Minibinder designs against a four helix bundle protein from Bacteroidota

Target sequence: MKNYLHTPIYKKSEEIFETLKAITDLFPEDDPMLSDLKGQLLGDAMLIQAKLAGAFGVKLYDLKMENATLIRKAARDLMVSYHTLKMLGFEDLEYYQLIRKQIEEFRLLFIEWVAGFNSKHFITDNWGLFNPPGIAPDYEQRSDELNFLDEDDESDIQ

Starting binder sequence: MSEEEEEEEEELEEVVEELEELIDEIEGGKFEEDLSEAAEELSEVISQIRSHRGPFSGEIYDILLRAAIIYSIVEGKDLERRRRRR

Backbone model:
């Protein structure tokens, strides 16, 4: 099941990765600092796609949010890497503005994506970080709040 | 062979070792779910990494992305299973 491949947020993450590959192909081959940075930049873009896939594959709110925080960090790191490229003297720096634009577009899709997480599909996060709004870290769920764990399309039919 | 190429080969070896460990865990039944298709896909990724020659290119990053996606999906399934009470 790969329905996530057709979501706007995943398509945008693919766009970022492809654009970043094209930009990093412009890095001079004999610059070891830019070569190291290329791996870091592409690693961040890969992490975004991988963690999106992981988040779509789970039901639990706290697991989706954990992936979302990793995605947010990678996207922010890609956004600020403009300054590292400038410090390292990358001559085609203006092309990286396209990455910054794509990351901003991704951020808007990310806001909508996170807002769509089902706030009833959770097990209390006793660290208090990834609970749905209004849920305390010591909230004890009733058994009828956990029925979704056994629900799939086949379970709901019966 | 440059110093950078030696570092890249070491990084790929580390990735292969991590993927082999994941395959062993899947085949050993750690996840209580039939993930044989994921293990097969990971084996294909390892084969592609091992046949790669030269510096990191767009092709190797596509291959590594495939591995990262499979790893994240398997990891998510494992974490979710551990949160369920049986």
């Amino acid at each position: 099941m790969k329905n996530y491949l057709h979501t706007p947020i995943y398509k945008k993450s693919e766009e970022i990765f492809e654009t970043l590959k094209a930009i990093t192909d412009l890095f001079p081959e004999d610059d070891p600092m830019l070569s190291d940075l290329k791996g870091q930049l592409l690693g961040d873009a890969m992490l975004i796609q991988a963690k999106l896939a992981g988040a779509f594959g789970v039901k639990l709110y706290d697991l989706k949010m954990e992936n979302a925080t990793l995605i947010r960090k990678a996207a922010r790191d890609l956004m600020v890497s403009y300054h590292t490229l400038k410090m390292l003297g990358f001559e085609d720096l203006e092309y990286y503005q396209l990455i910054r634009k794509q990351i901003e577009e991704f951020r808007l899709l990310f806001i909508e994506w996170v807002a769509g997480f089902n706030s009833k599909h959770f097990i209390t996060d006793n660290w208090g970080l990834f609970n749905p709004p209004g849920i305390a870290p010591d909230y004890e769920q009733r058994s009828d709040e956990l029925n979704f764990l056994d629900e799939d399309d086949e379970s709901d039919i019966q | 062979m440059s110093e950078e190429e030696e570092e890249e080969e070491e990084e790929l070896e580390e990735v292969v070792e991590e993927l082999e460990e994941l395959i062993d865990e899947i085949e050993g039944g750690k996840f209580e779910e039939d993930l044989s298709e994921a293990a097969e896909e990971l084996s294909e990724v390892i084969s592609q990494i091992r046949s790669h020659r030269g510096p990191f290119s767009g092709e190797i990053y596509d291959i590594l992305l495939r591995a990262a996606i499979i790893y994240s999906i398997v990891e998510g399934k494992d974490l979710e299973r551990r949160r369920r009470r049986r």

All structures and binding changes described here were computed, and none was measured in the lab.

Design 1. Variant L65Q, assessed against the target, showed a large loss in predicted affinity relative to the starting binder. L65, in the binder's third helix, had packed against target F17, M46 and Q49. With glutamine there, the binder was modelled in a different pose, where Q65 hydrogen bonded to the side chains of target S81 and T84 and the backbone of target D77. A polar amide was probably a poor fit for the largely nonpolar patch that leucine had covered, and the new hydrogen bonds did not compensate. The starting binder remained the parent sequence.

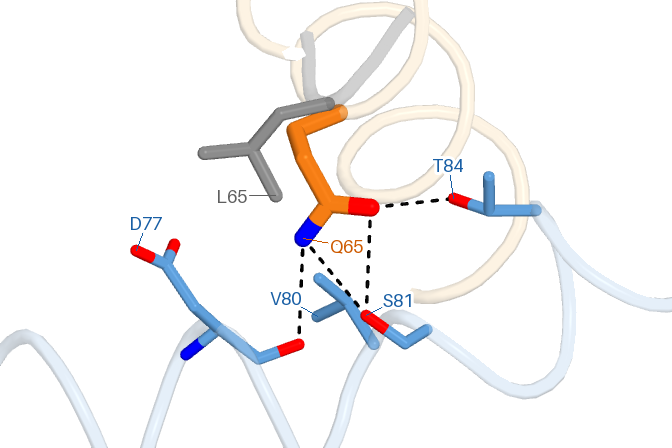
L65Q near target D77, V80, S81 and T84, with the two binders superimposed, the old side chain in gray, the new one in orange and target residues in blue. In every panel, a dashed line is a polar contact in that particular model; the text follows the consensus of the predictions, so the two can differ.

Design 2. Introducing A68E/I73T/G76P/E80A into the binder sharply lowered its predicted affinity, and no reliable pose emerged. All four positions lay in the third helix. Binder A68 had grazed target A50, I73 had packed on target A53, and G76 had sat just within reach of target V58 and L63. Binder E80 had rested against target V58, K59, L60 and L63 while hydrogen bonding to the backbone of K59 and L60. Alanine could not make those side-chain bonds, and proline tends to break helices, but the loss could not be assigned to any one replacement. None was kept.

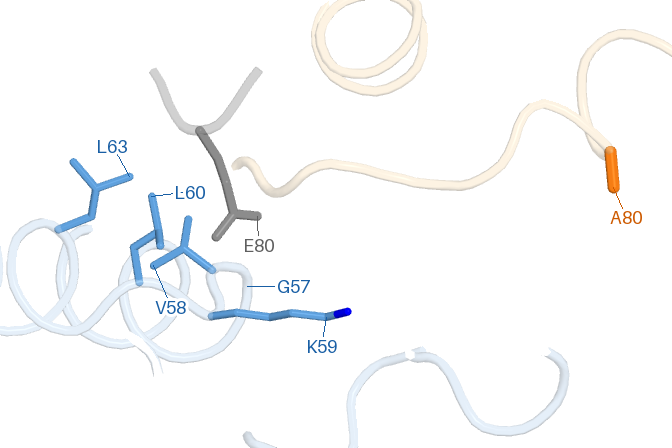
E80A beside target V58, K59, L60 and L63, with the two binders superimposed.

Design 3. According to the prediction, the Y61F variant bound the target about as well as the parent sequence. Binder Y61, early in the third helix, had packed on target L42 and M46, and phenylalanine did the same. The aromatic ring therefore appeared to supply the useful contact, with little contribution from the hydroxyl. Tyrosine was retained.

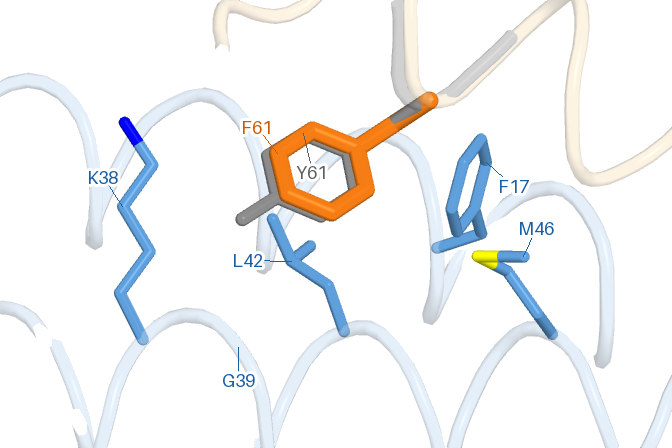
Y61F among target F17, K38, G39, L42 and M46.

Design 4. The modelled interface after E80D was plausibly less stable. The binder took up a different pose, in which D80 had no consistent contact with the target, giving up glutamate's packing and its hydrogen bonds to the backbone of target K59 and L60. Aspartate has the same charge but is one methylene shorter, so it may have reached this target loop less easily. The parent sequence kept E80.

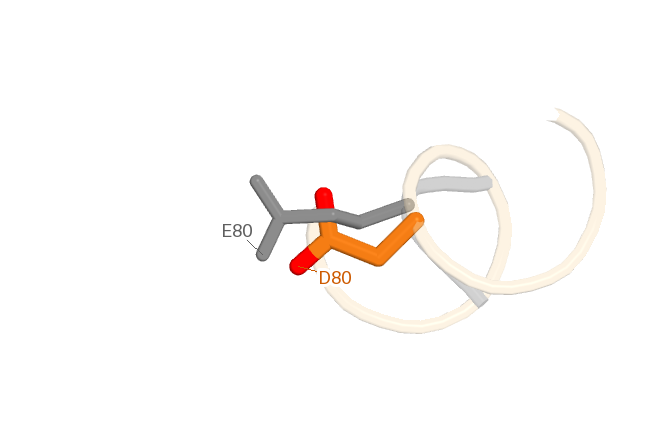
E80D with the two binders superimposed and no target residue near enough to draw.

Design 5. Variant L79P showed a large drop in computed affinity. Binder L79 had packed against target L63, whereas P79 made no lasting contact and the binder adopted another pose. Proline lacks the amide hydrogen needed for helical hydrogen bonding, so the replacement probably distorted the third helix next to E80 as well as removing a hydrophobic contact. It was discarded.

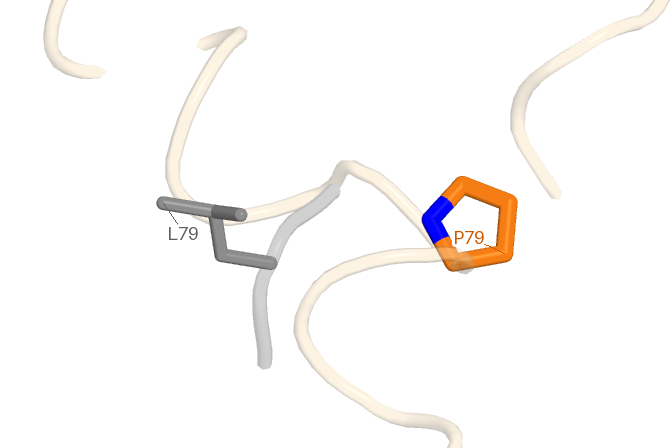
L79P in the superimposed binders, with no target residue within drawing range.

Design 6. Introducing G58A/Y61A/E80L/R83Q greatly reduced the binder's expected affinity. Binder A58 only brushed target K21, as glycine had. At binder position 61, the ring's packing on target L42 and M46 gave way to glancing contacts. Binder L80 packed only on target L60 and could not reproduce glutamate's hydrogen bonds. Binder Q83 still lay against target L60 and I123, but lacked arginine's salt bridge to target D62 and its hydrogen bond to the I123 backbone. Weakening both ends of the binding helix together was a likely explanation, although the individual effects were not separated. The parent sequence was unchanged.

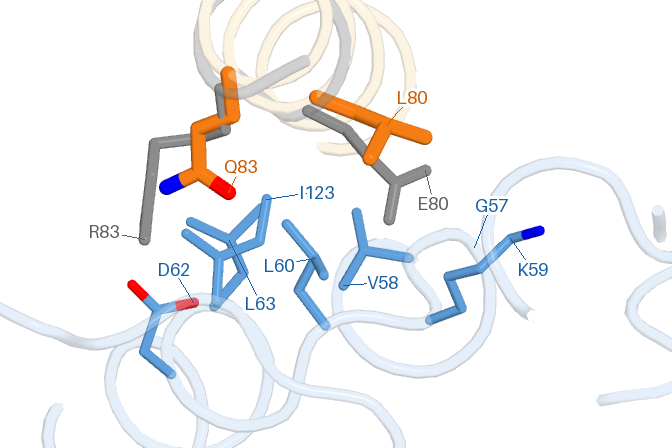
E80L and R83Q with target V58, K59, L60, D62, L63 and I123.

Design 7. The L65K variant was predicted to bind much worse than the parent sequence. Binder K65 packed on the same target residues as leucine, F17, M46 and Q49, though the pose shifted. Lysine's methylenes can stand in for some hydrophobic packing, but its charged tip is costly to shield from water. Together with L65Q, this suggested that the patch disfavored polar end groups even when the contacts looked similar. Lysine was not adopted.

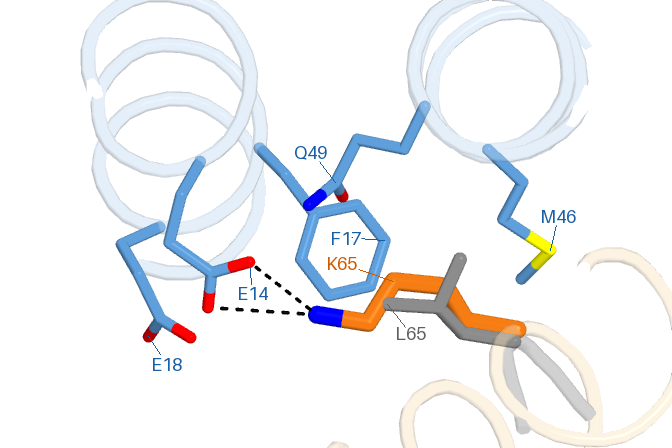
L65K beside target E14, F17, E18, M46 and Q49.

Design 8. After D62N/L65V/A68E/E80V, the computed interface appeared far less stable, and the binder could not be placed with confidence. Binder D62 had formed a salt bridge with target K21 while lying close to the like-charged target E18, so a neutral asparagine would remove both attraction and repulsion. E68 brought a charge to a position that had bordered nonpolar target A50. V65 and V80 put branched residues with modest helix propensity into the binding helix, and V80 could not replace the side-chain hydrogen bonds to the target loop. Any of these could have contributed, and all were dropped.

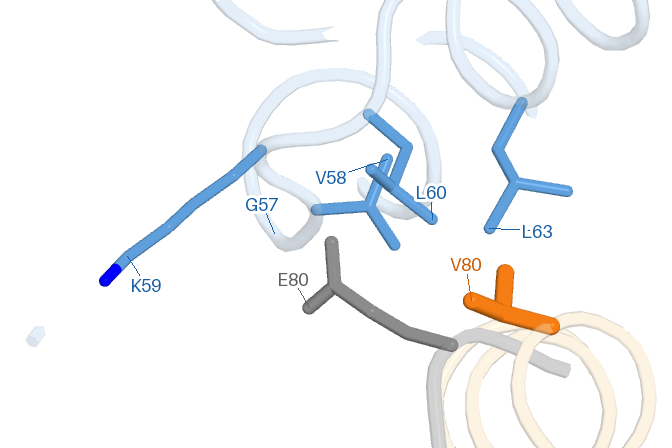
E80V near target V58, K59, L60 and L63, shown with the binders overlaid.

Design 9. Variant F56V/G58N/L65A/I69V showed a gain in predicted affinity. In the binder loop before the third helix, V56 gave up phenylalanine's faint contact with target K38. Binder N58 packed on target K21 and hydrogen bonded to target D25, where glycine had offered almost nothing. Binder A65 packed only on target F17, while V69 kept isoleucine's contact with target A50 and added Q49. Elsewhere, binder Y61 gained packing on target K38, binder L64 on target M46, and binder I73 on target Y4. Smaller nonpolar side chains may have let the helix settle more closely, with N58 securing its start, but no replacement could be credited alone. This design became the parent sequence, carrying all four replacements forward.

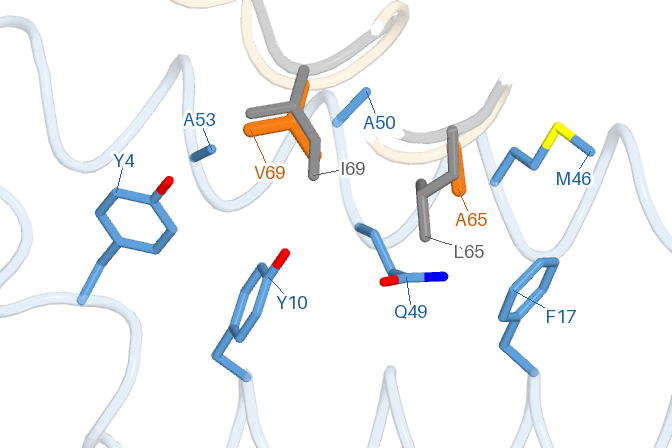
L65A and I69V facing target Y4, Y10, F17, M46, Q49, A50 and A53.

Design 10. Introducing N58R/A68V/I73F/E80D into the new parent sequence lowered its predicted affinity by a wide margin. Binder R58 formed a salt bridge with target D25 but brought a positive charge close to target K21. Binder V68 packed on target A50, and F73 extended beyond target Y4 and A53 to M1 and G57. Here binder D80 did hydrogen bond to the backbone of target K59 and L60, but it packed only on V58 and K59. Although some neighbors gained contacts, binder Y61 and L64 lost target M46, and binder V69 lost target A50. The added bulk may have disturbed the seating of the helix, and E80D had already been unfavorable alone. The set was not carried forward.

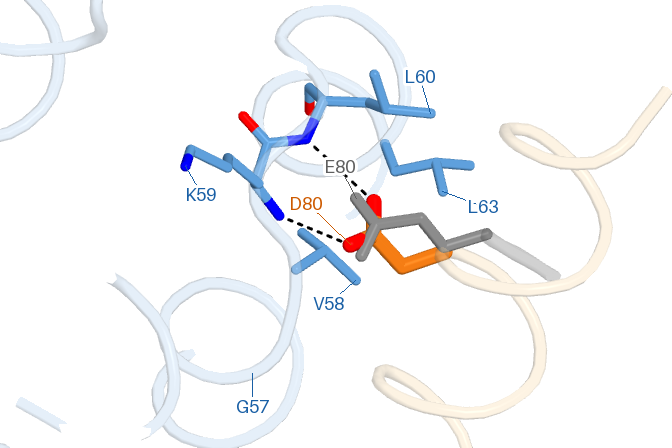
E80D against target G57, V58, K59, L60 and L63.

Design 11. In the prediction, the G28A variant bound essentially no differently from the parent sequence. The position lay in the binder's first helix, and neither residue made a steady contact with the target. Alanine generally favors helices more than glycine does, but no benefit was apparent at the interface, so G28 stayed.

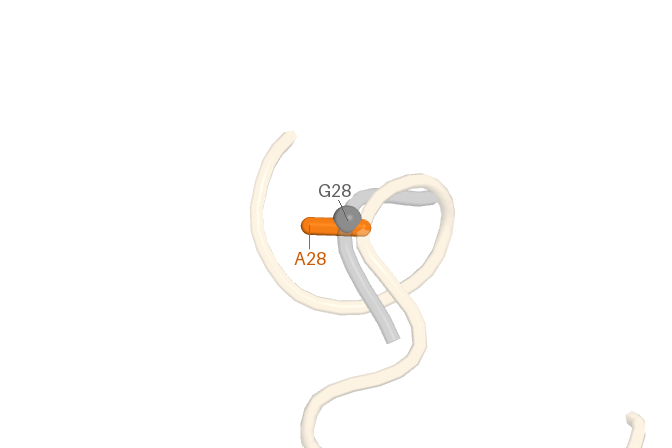
G28A in the binder, with no target residue close enough to show.

Design 12. The interface modelled with D62R/A65E/G76A/L79K was plausibly less stable than that of the parent sequence. Binder R62 reversed the earlier charge pairing, forming a salt bridge with target E18 and facing the like-charged K21. Binder E65 packed on target F17, M46 and Q49 and hydrogen bonded to Q49. Binder A76 packed on target G54, and K79 kept the contact with target L63 while adding a salt bridge to target E66. Binder S72 and K77 also gained hydrogen bonds to the target backbone, while binder V69 traded target A50 for Y4. The cost of a carboxylate against F17 and M46 may have outweighed these additions, consistent with L65Q and L65K, though it was not tested alone. The parent sequence was retained.

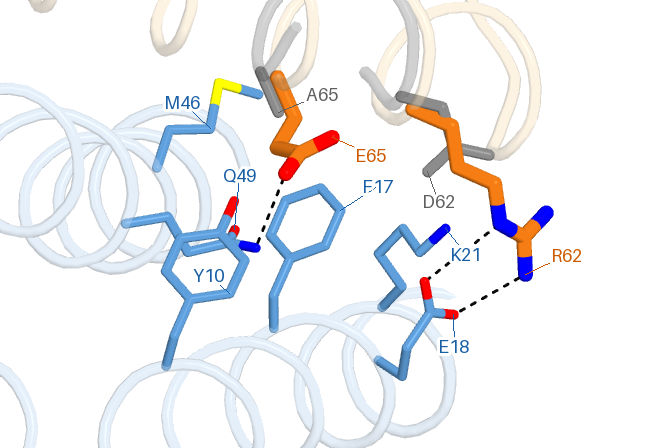
D62R and A65E with target F17, E18, K21, M46 and Q49.

Design 13. Variant L22I showed no appreciable change in computed affinity. Neither leucine nor isoleucine at this site in the binder's first helix engaged the target. Binder K77 gained a hydrogen bond to the backbone of target G57 and binder V69 lost its packing on target A50, with no evident net effect. This conservative exchange appeared tolerated, but was not kept.

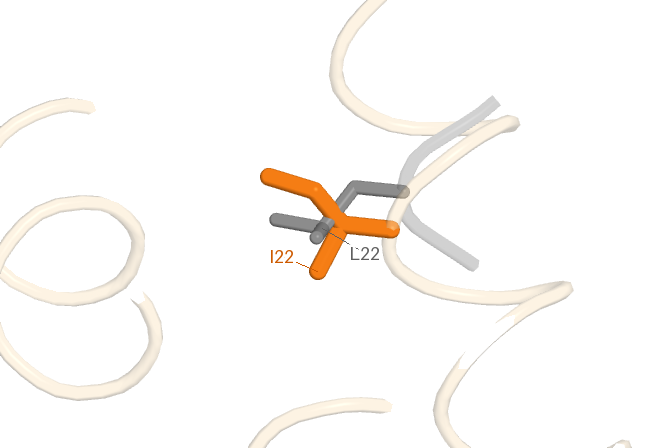
L22I in the binder, with no target residue near enough to be drawn.

Design 14. Introducing V15I/Y61F/A65N/R66K cut the binder's predicted affinity severely. The binder moved to a different pose, where I15, at a first-helix position previously clear of the target, packed on target M87. Binder F61 lay against target M33, D36 and Q40 instead of K38, L42 and M46. Binder N65 left target F17 and only skimmed target D77 and V80, while K66, like the arginine before it, made no steady contact. Y61F had been neutral in the starting binder, and L65Q had also moved position 65 toward target D77, so A65N was the likeliest cause, though it was not isolated. All four replacements were discarded.

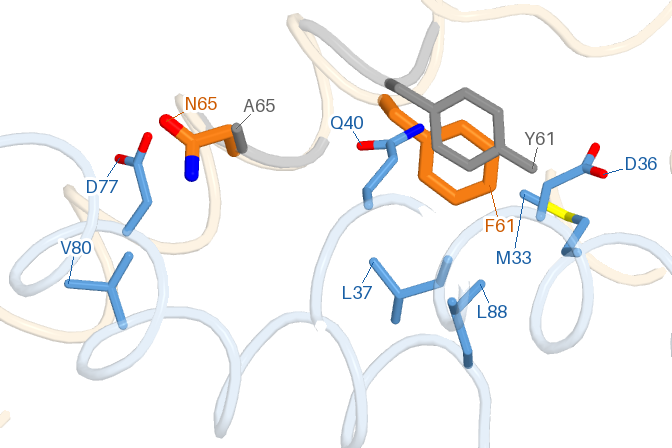
Y61F and A65N near target M33, D36, Q40, D77 and V80, with the two binders superimposed.

Design 15. The V69I variant was predicted to bind about as well as the parent sequence. Restoring the original isoleucine preserved the packing on target Q49 and A50, while binder A65 gained a contact with target M46 and binder I73 lost one with target Y4. Either branched nonpolar residue seemed to fit, which suggested that I69V had contributed little to the gain in design 9. Valine remained.

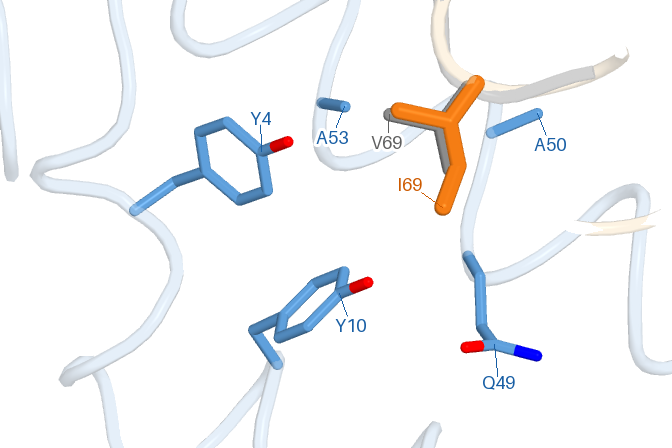
V69I beside target Y4, Y10, Q49, A50 and A53.

Design 16. With E8L, the computed interface was plausibly more stable. Position 8 lay in the binder's first helix, and neither residue touched the target consistently. Elsewhere, binder R50 gained a hydrogen bond to the backbone of target G39, and binder S72 gained hydrogen bonds to target K51 and the A50 backbone. In exchange, binder E41 lost a salt bridge with target K2, binder E80 its packing on target L63, and binder R83 its hydrogen bond to the target I123 backbone. Removing a charge from a glutamate-rich stretch may have steadied the binder's fold, but no direct contact explained the result. E8L was carried into the parent sequence.

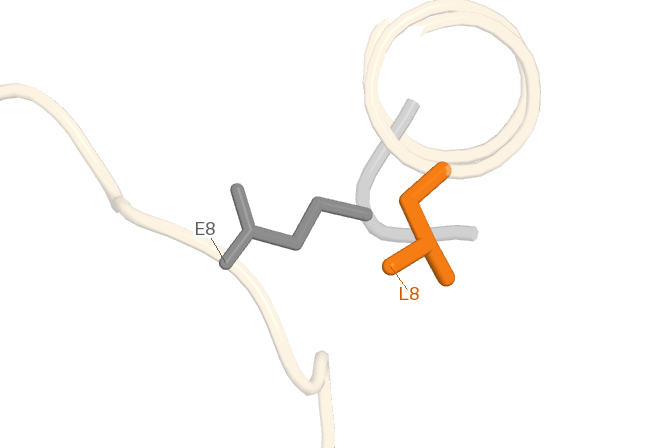
E8L with the binders overlaid and no target residue close enough to draw.

Design 17. Variant H52Y showed a large loss in expected affinity. Neither residue made a steady target contact from this site in the loop between the binder's second and third helices. However, the hydrogen bonds from binder R50 to the target G39 backbone and from binder S72 to target K51 disappeared. The larger ring may have altered the loop and the placement of the adjoining helices, although the contacts did little to explain a loss of this size. H52 was retained.

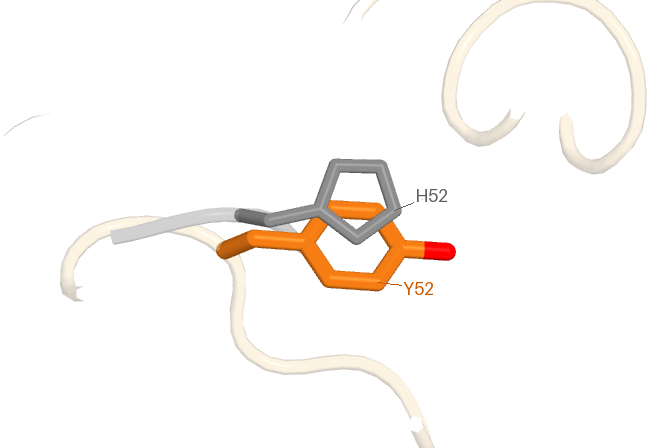
H52Y in a binder loop, with no target residue within drawing distance.

Design 18. Introducing E40R into the binder lowered its predicted affinity drastically. Position 40, in the binder's second helix, had no steady target contact before or after. Binder V56 gained a backbone hydrogen bond to target K38, and binder Y61 and D62 gained packing on target G39 and K21, respectively. Meanwhile, binder R50 lost its hydrogen bond to target G39, and binder S72 lost those to target A50 and K51. The charge reversal may have acted through the binder's own helix packing, but the cause remained unclear. The replacement was not kept.

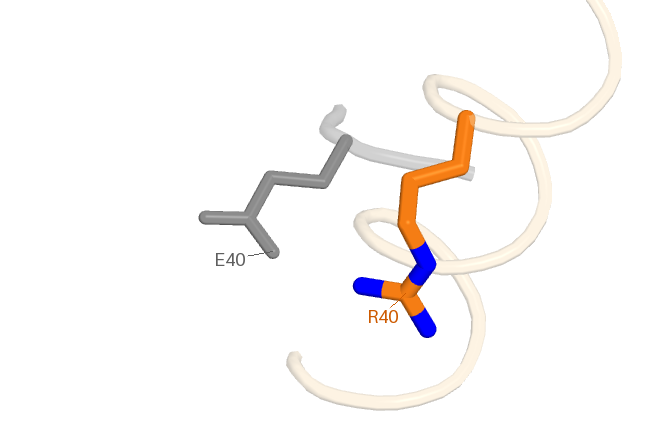
E40R in the superimposed binders, with no target residue near enough to show.

The best design overall was design 16, which carried E8L/F56V/G58N/L65A/I69V. It was predicted to bind far better than the starting binder, and its interface was modelled with confidence.

Final binder sequence: MSEEEEELEEELEEVVEELEELIDEIEGGKFEEDLSEAAEELSEVISQIRSHRGPVSNEIYDILARAAVIYSIVEGKDLERRRRRR

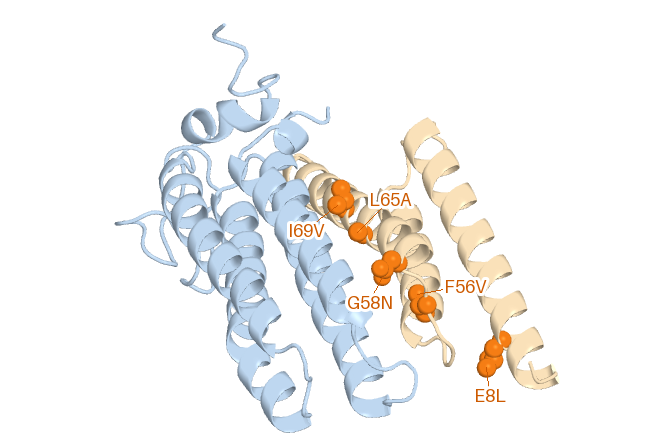
The whole final complex, with the target in pale blue, the binder in pale orange and the side chains that differ from the start as orange spheres.

The predictions favored a binder whose third helix lay along the target with a largely nonpolar middle and polar anchors at each end. At its start, binder N58 paired with target D25 and binder D62 with target K21, while an aromatic ring at binder position 61, either tyrosine or phenylalanine, covered target L42 and M46. In the middle, the favored arrangement had binder L64 on target M46, a small nonpolar residue at 65 against target F17 and M46, valine or isoleucine at 69 against target Q49 and A50, and I73 against target Y4 and A53. Binder S72 and E75 engaged target K51, and R50 from the second helix reached the target G39 backbone. At the far end, the predictions favored leucine at binder position 79 on target L63 and glutamate at 80 for the backbone of target K59 and L60. Binder R83 paired with target D62, and binder R84 contacted target L149.

The predictions argued against polar or charged residues at binder position 65, proline in the binding helix, and shortening or removing the acidic side chain at 80. Extra bulk or new salt bridges did not rescue the combined designs that contained them. Positions away from the interface also mattered in the models, which favored leucine at binder position 8 and disfavored arginine at 40 and tyrosine at 52.